# A minibinder interface on the flagellar protein FlgN

The binder covered a long, mostly helical surface of the flagella synthesis protein FlgN from Enterobacteriaceae, where hydrophobic side chains lay among polar ones. All structures and mutational effects described here were computed predictions of the interface, not measurements.

Target sequence: MENLALILEKMYGALCELEVTLLEENTQLSGSQIDPVSLQVVTDKKSSLLAAIAHYDTRRQEEETLHHQRAPYAGIQGLETSWQQIHQLTVRLSELNQRSGLLLEKQQENVRKLQNAMNKTRVGQMVYGSDGQSRTGASGRSFNINV

Starting 75-residue minibinder: MSLFEKLREDMEETDSLEKILLTVFEEFKKAVEEGDDEAVEAFAKSYDLREIARGLKNPEFREEFERLIEEVASQ

This is the structural model for those sequences.
Amino acid sequence: MENLALILEKMYGALCELEVTLLEENTQLSGSQIDPVSLQVVTDKKSSLLAAIAHYDTRRQEEETLHHQRAPYAGIQGLETSWQQIHQLTVRLSELNQRSGLLLEKQQENVRKLQNAMNKTRVGQMVYGSDGQSRTGASGRSFNINV
Amino acid sequence: MSLFEKLREDMEETDSLEKILLTVFEEFKKAVEEGDDEAVEAFAKSYDLREIARGLKNPEFREEFERLIEEVASQ
Repeated sequence: MENLALILEKMYGALCELEVTLLEENTQLSGSQIDPVSLQVVTDKKSSLLAAIAHYDTRRQEEETLHHQRAPYAGIQGLETSWQQIHQLTVRLSELNQRSGLLLEKQQENVRKLQNAMNKTRVGQMVYGSDGQSRTGASGRSFNINV
Repeated sequence: MSLFEKLREDMEETDSLEKILLTVFEEFKKAVEEGDDEAVEAFAKSYDLREIARGLKNPEFREEFERLIEEVASQ
């Protein structure tokens, strides 16, 4: 069965799964600690779902050509509603993805902020590092635990 | 451009996992090479560095990151 209604149903299902996946991505990018294993699962799922959506969109366009139909399928029972749902969900996905981009930028800035703050301190230590401790001696140690 | 092509482009531009992992790698490496012990300690407290290294797709970067972690841990 390759009719347009079935294709739209499959597209909508994949978009719903993508919404769940993007919400999970937003959650993980909002955390103070990145879990690479969990984020990799999200990334792989996003890639798989995008490929599925692209596949169904190609089949949708082939059916449009074959049957002389065009989105948004105005006045065609069921198809117009299905297409409207797909469009609305895609807009929501775009918004979720924009939020992921902002959260990503914050995570990258937090990483750089750790380095930049310490560089200012380091200049003074280089002048005093007569025994080399300031470069490697405290690496990996809780050396300056200020308890 | 189709609705889905735009979505796809936007989502590919936010390849967030690889960008974060590379950013942590690059900044940790810089801290180690500069002997910035306070920055190195801050990274180790803020991130599970071994887990981040395992997530890097490029095996050369992964091996280098693991070497840097071992260098720091061998104090």

Each mutant was built on and compared with the reference, the best design up to that point. Mutations were all in the binder; residues given three-letter names belong to FlgN unless assigned to the binder.

## Helices 1 and 2 against the middle of the site

The first mutant changed isoleucine 20 to leucine and aspartate 36 to asparagine. The isoleucine had rested against Ile34, Leu104 and Gln107, and the aspartate against Arg122. The pair seemed to enhance predicted affinity and was carried forward. Both new residues kept the same partners, so the contacts did not explain the gain.

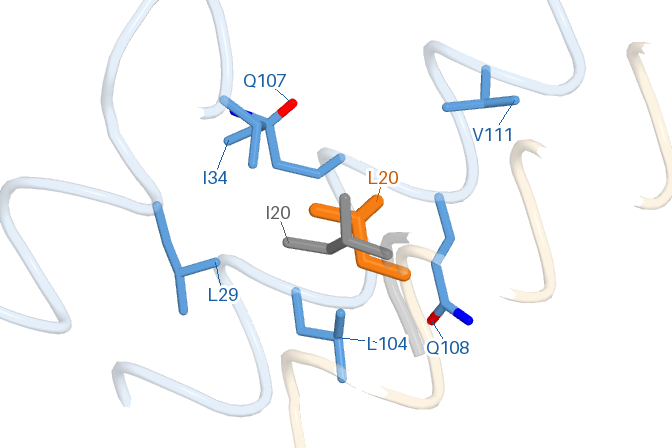
Isoleucine 20 (gray) to leucine (orange), with target residues in blue, including Ile34, Leu104 and Gln107. In every panel, a dashed line is a polar contact in that particular model; a bond that most other predictions lack is treated as absent in the text.

Serine 16 to glutamine and valine 24 to proline came next. The serine had hydrogen-bonded to Glu25 and touched Leu104, while the valine met Val111. With the reference as the baseline, the pair sharply lowered predicted affinity. The binder shifted, and neither position held a stable contact, possibly because proline distorted the middle of helix 2.

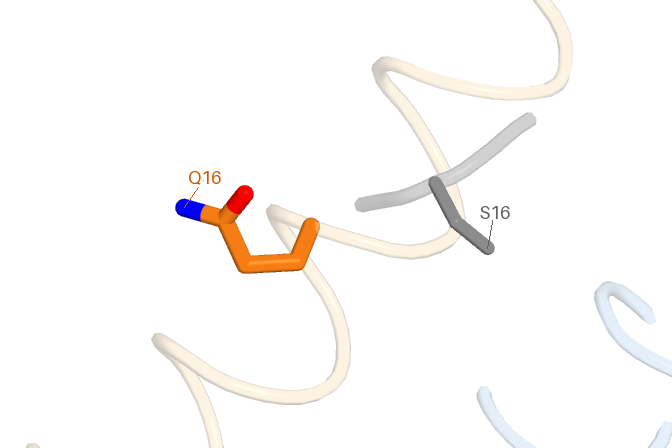
Serine 16 to glutamine, with the old binder superimposed on the new pose.

Aspartate 10 to glutamate was paired with leucine 17 to proline. The aspartate had made a backbone hydrogen bond with Asn97, and the leucine lay against Leu39 and Gln40. Compared with the reference, this mutant gained computed affinity and took its place. The longer glutamate kept the bond and added one to Ser94. Proline retained Leu39 and was probably tolerated because a helix's first turn needs no backbone amide hydrogen.

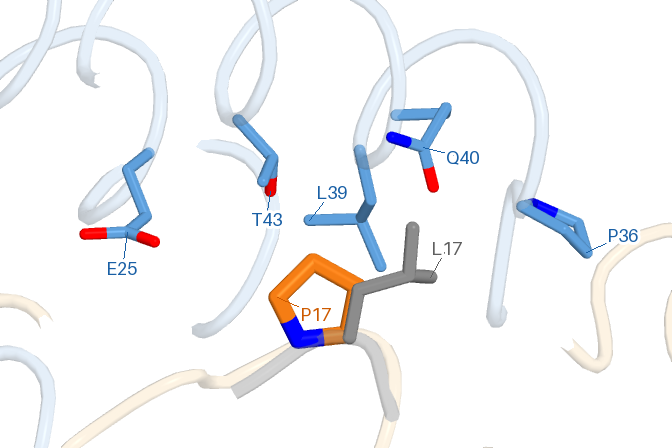
Leucine 17 to proline, near target Leu39, Gln40 and Thr43.

Glutamate 10 to serine and leucine 20 to histidine altered, respectively, the partner of Ser94 and Asn97 and a residue nestled among Ile34, Leu104, Gln107 and Gln108. In silico, affinity fell steeply. Serine bonded to Asn97 but not Ser94, and histidine kept only Ile34 and Gln107. Shorter reach and added polarity may both have contributed.

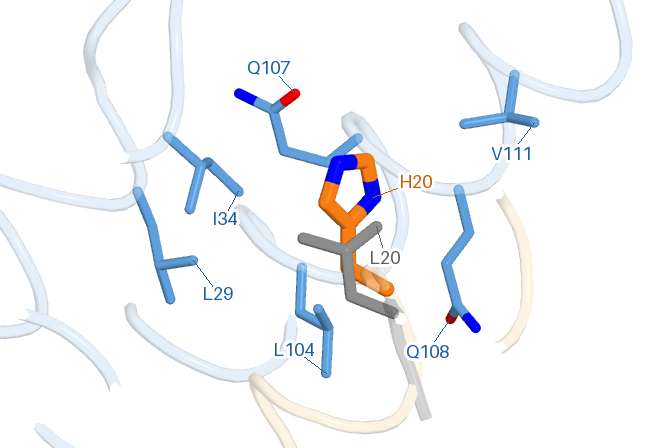
Leucine 20 to histidine, among target Ile34, Leu104, Gln107 and Gln108.

Leucine 20 to histidine recurred in that niche, now with valine 32 to serine at a position lacking stable contacts. The combination appeared to diminish predicted affinity. Histidine hydrogen-bonded to Gln108, but binder Tyr47 and Ile52 again left Ile34. Together the two mutants suggested a preference for an aliphatic residue, though neither isolated it.

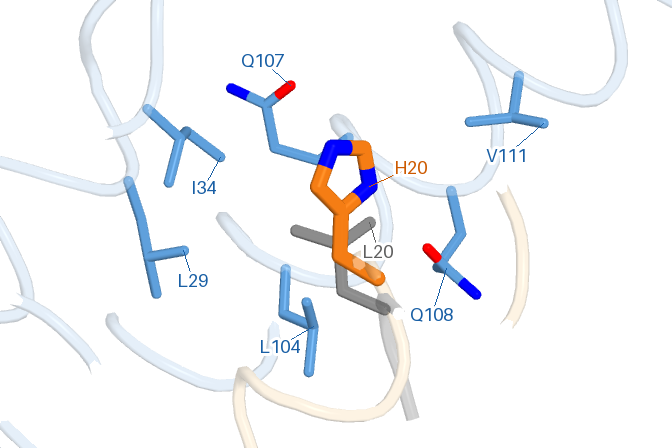
Leucine 20 to histidine, with target Leu29, Ile34 and Gln108 nearby.

## Around the Ile34 loop and the flanking helices

Glutamate 10 to aspartate shortened the residue bonded to Ser94 and Asn97, while tyrosine 47 to glutamate replaced a ring lying on Ile34. Against the reference, modelled affinity dropped greatly. The binder could not be placed reliably, leaving no contacts to interpret, although a charge beside Ile34 was plausibly unfavorable.

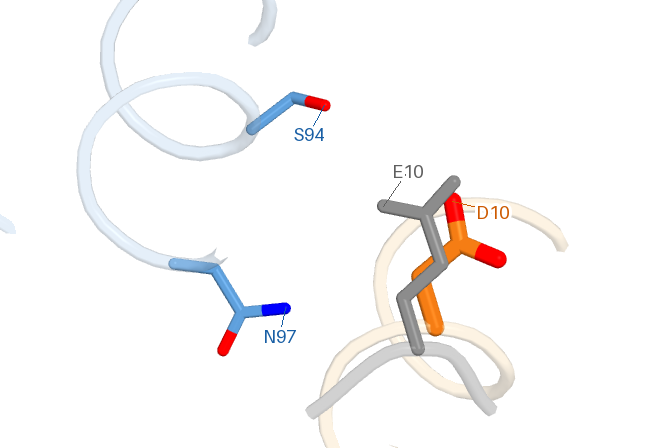
Glutamate 10 to aspartate, beside target Ser94 and Asn97.

Proline 17 to leucine accompanied valine 40 to proline. The old proline had touched Leu39, and the valine had no lasting partner. The mutant showed a loss of predicted affinity relative to the reference. Leucine reached Leu39 and Gln40, so local packing gave no explanation; the new proline may have strained helix 3.

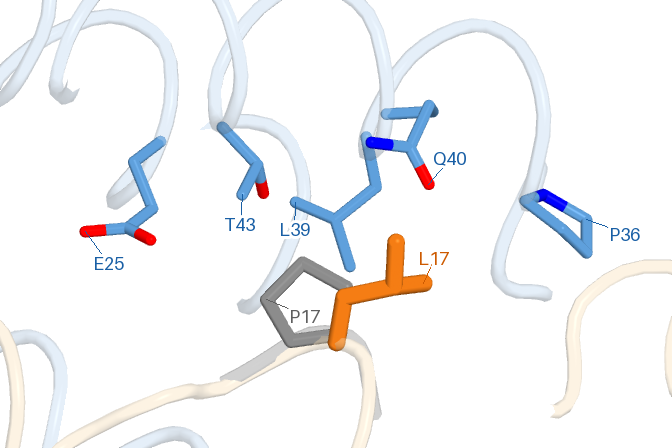
Proline 17 to leucine, facing target Leu39 and Gln40.

Glutamate 34 to aspartate came with isoleucine 52 to glutamate. The original glutamate had only grazed Gln115, Asn119 and Arg122, whereas the isoleucine covered Ile34 and Pro36. In silico, the pair lowered affinity. Aspartate made no stable contact and the new glutamate kept only Pro36, suggesting that a carboxylate suited this nonpolar patch poorly.

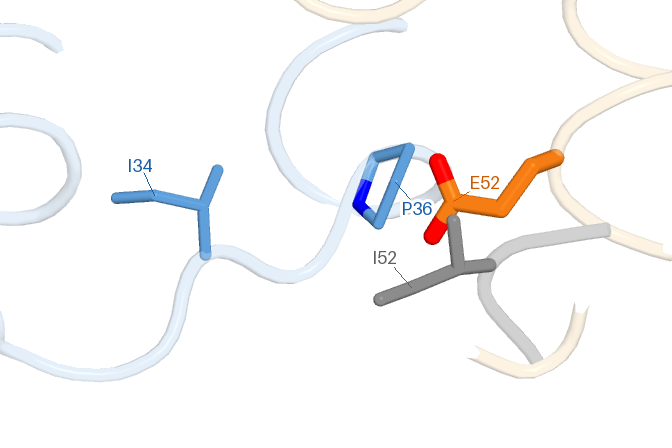
Isoleucine 52 to glutamate, beside target Ile34 and Pro36.

Arginine 8 to tyrosine and alanine 39 to phenylalanine replaced residues touching Leu50 and Met118, respectively. Together they seemed to diminish predicted affinity severely. Tyrosine retained Leu50, but phenylalanine met Leu114 and Gln115 instead of Met118, and binder Phe43 lost Gln115. The added ring may have crowded its neighbor.

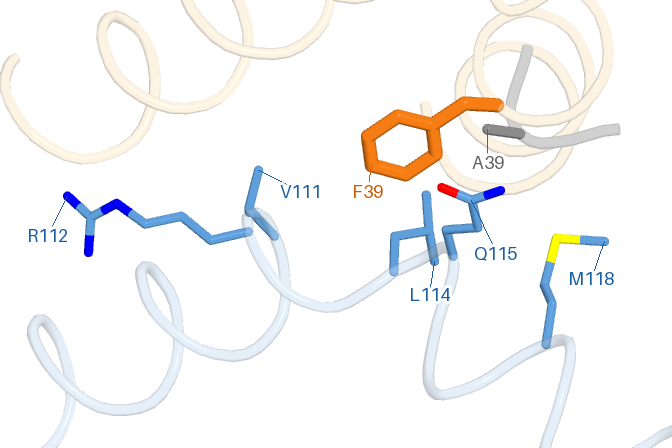
Alanine 39 to phenylalanine, near target Leu114, Gln115 and Met118.

Proline 17 to tryptophan and leucine 21 to aspartate changed the residues resting on Leu39 and Pro36. With the reference as the baseline, they lowered computed affinity. Tryptophan bonded to Glu25 and spread over Ile34 and Leu39, while aspartate merely brushed Leu39. Binder Tyr47 and Ile52 lost Ile34, perhaps displaced by the indole, and the new charge may also have been costly.

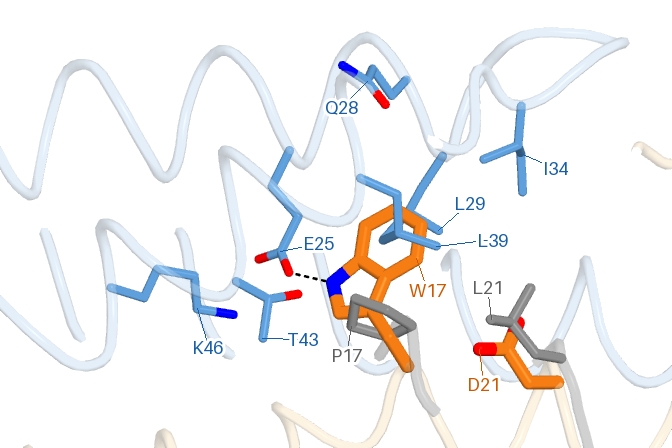
Proline 17 to tryptophan and leucine 21 to aspartate, near target Glu25, Ile34 and Leu39.

Arginine 8 to phenylalanine was combined with phenylalanine 43 to tyrosine. The arginine had met Leu50, and the original ring Val111, Leu114 and Gln115. Compared with the reference, the mutant lost predicted affinity. Yet position 8 added Ile53 and Ala54, and tyrosine added hydrogen bonds to Gln115 and the Val111 backbone. These richer contacts left the loss unexplained.

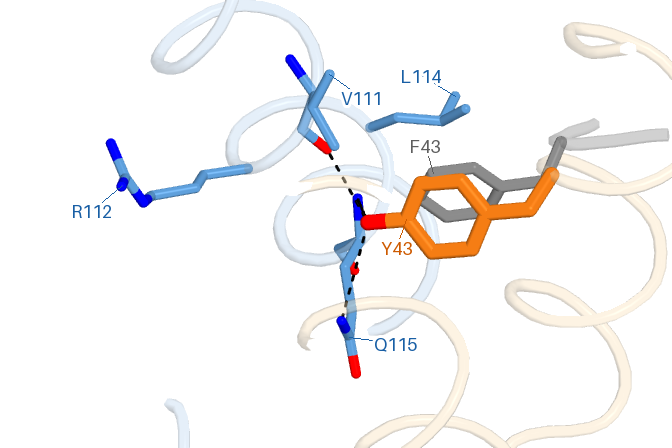
Phenylalanine 43 to tyrosine, against target Val111, Leu114 and Gln115.

## Along helix 2

Serine 16 to asparagine changed a neighbor of Leu104, and valine 32 to glycine a residue without a stable partner. The calculation indicated lower affinity. Asparagine scarcely reached Leu104, which binder Lys19 also lost, although glycine gained a backbone hydrogen bond with Arg141. Serine may have fitted the helix start better, or glycine loosened the helix.

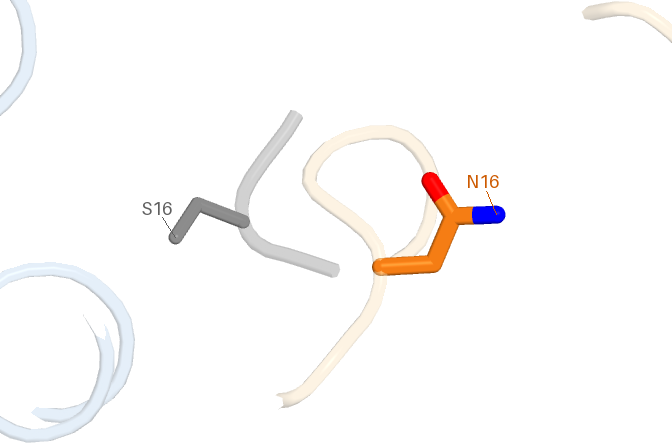
Serine 16 to asparagine, with the old binder overlaid on the new pose.

Glutamate 18 to asparagine joined leucine 21 to alanine. Only the leucine had held a consistent contact, with Pro36. The pair seemed to enhance predicted affinity, and this mutant became the reference. Neither new residue engaged FlgN steadily, but binder Ser16 regained its bond to Glu25, binder Leu7 reached Leu50, and binder Met11 reached Leu93. Binder Leu20 meanwhile left Leu104 and Gln107, suggesting that the helices had settled differently.

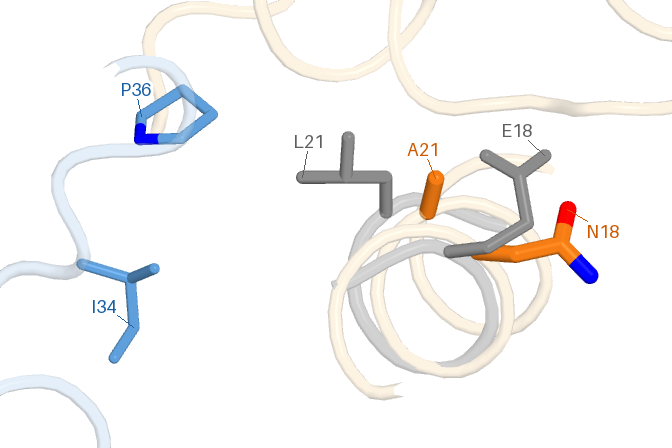
Leucine 21 to alanine and glutamate 18 to asparagine, with target Ile34 and Pro36.

Lysine 19 to arginine was tested with alanine 31 to leucine. The lysine had touched Leu104 and made a backbone hydrogen bond with Gln108; the alanine skimmed Gln115. Predicted affinity stayed near baseline, and the reference was retained. Arginine reproduced the lysine's contacts, while leucine leaned on Gln115 without evident benefit.

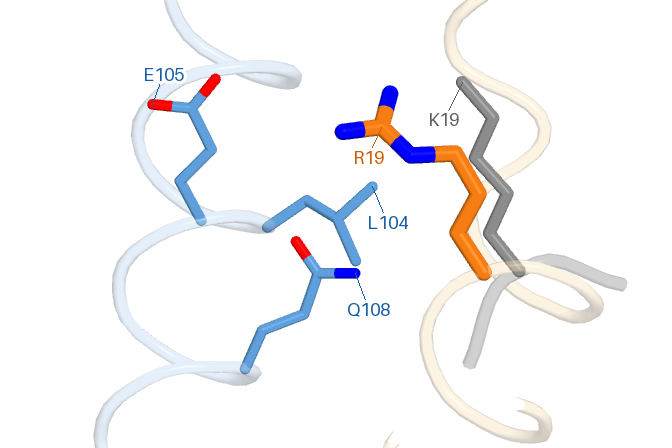
Lysine 19 to arginine, near target Leu104, Glu105 and Gln108.

## Helices 3 and 4 beside Leu114 and Pro36

Glutamate 10 to aspartate returned alongside alanine 42 to phenylalanine. The glutamate had bonded to Ser94 and Asn97, and the alanine sat against Leu114 and Met118. Relative to the reference, the mutant showed a loss of modelled affinity. Aspartate kept only Asn97 and phenylalanine only Leu114, as though one were too short and the other too bulky.

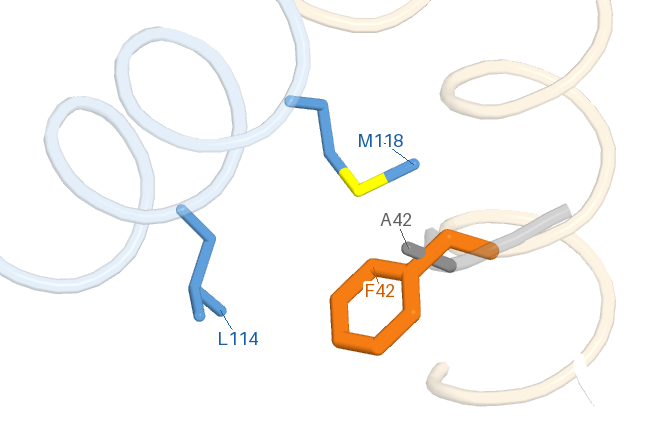
Alanine 42 to phenylalanine, beside target Leu114 and Met118.

Glutamate 51 to phenylalanine and glycine 55 to tyrosine replaced a residue lying on Pro36 and Val37 and one just reaching Gln40. In silico, affinity fell greatly. Tyrosine met Pro36 and Gln40 and bonded to the Pro36 backbone, but phenylalanine hardly touched Pro36, and binder Ile52 lost it. Two rings probably overfilled this region.

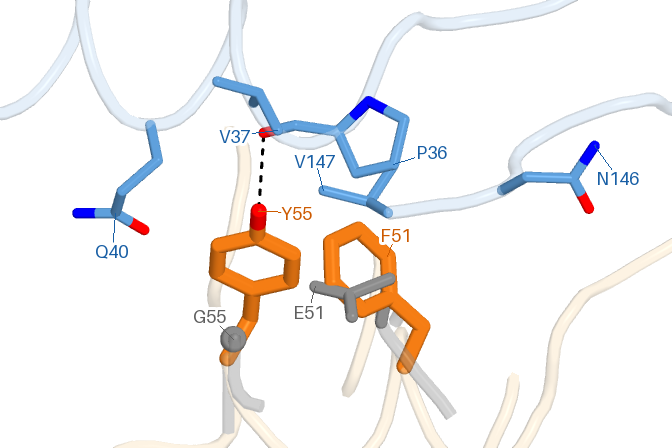
Glycine 55 to tyrosine and glutamate 51 to phenylalanine, near target Pro36, Val37 and Gln40.

Serine 2 to glycine was paired with glutamate 51 to aspartate. The serine had grazed Asp57, and the glutamate lay on Pro36 and Val37. Predicted affinity seemed essentially intact, and the reference stood. Glycine made no stable contact and aspartate kept both partners, suggesting that the shorter acid sufficed.

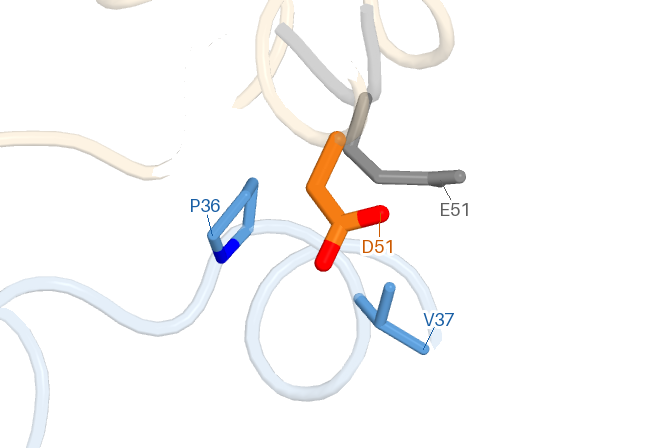
Glutamate 51 to aspartate, against target Pro36 and Val37.

## The interface as a whole

The best design carried aspartate 10 to glutamate, leucine 17 to proline, glutamate 18 to asparagine, isoleucine 20 to leucine, leucine 21 to alanine and aspartate 36 to asparagine. Its interface was confidently modelled, and its predicted binding far surpassed that of the starting design.

Final sequence: MSLFEKLREEMEETDSPNKLALTVFEEFKKAVEEGNDEAVEAFAKSYDLREIARGLKNPEFREEFERLIEEVASQ

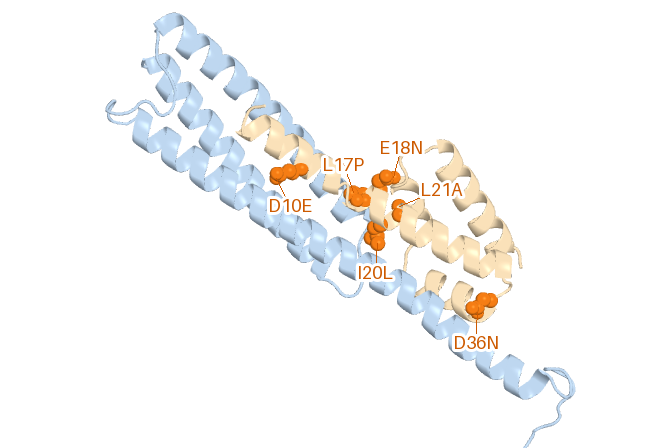
The final complex, with FlgN pale blue, the binder pale orange and side chains differing from the start as orange spheres.

The predictions favored a broad hydrophobic face. Binder Leu3, Phe4, Leu7 and Met11, never mutated, covered the region around Leu50, Thr90 and Leu93. Binder Leu20 met Ile34, binder Ile52 met Pro36, and binder Val24, Phe43 and Tyr47 gathered around Val111. Among polar positions, the models preferred a glutamate at 10, long enough to reach Ser94, and a serine at 16 beside Glu25, while either acid served at 51. Compact residues were favored elsewhere: proline at 17 and alanine at 21, 39 and 42.

The predictions disfavored histidine at binder position 20, acids at 47 and 52, added rings at 17, 39, 42, 51 and 55, and proline at 24 or 40. Because mutations came in pairs, each preference remained an inference, and extra contacts alone did not ensure higher predicted affinity.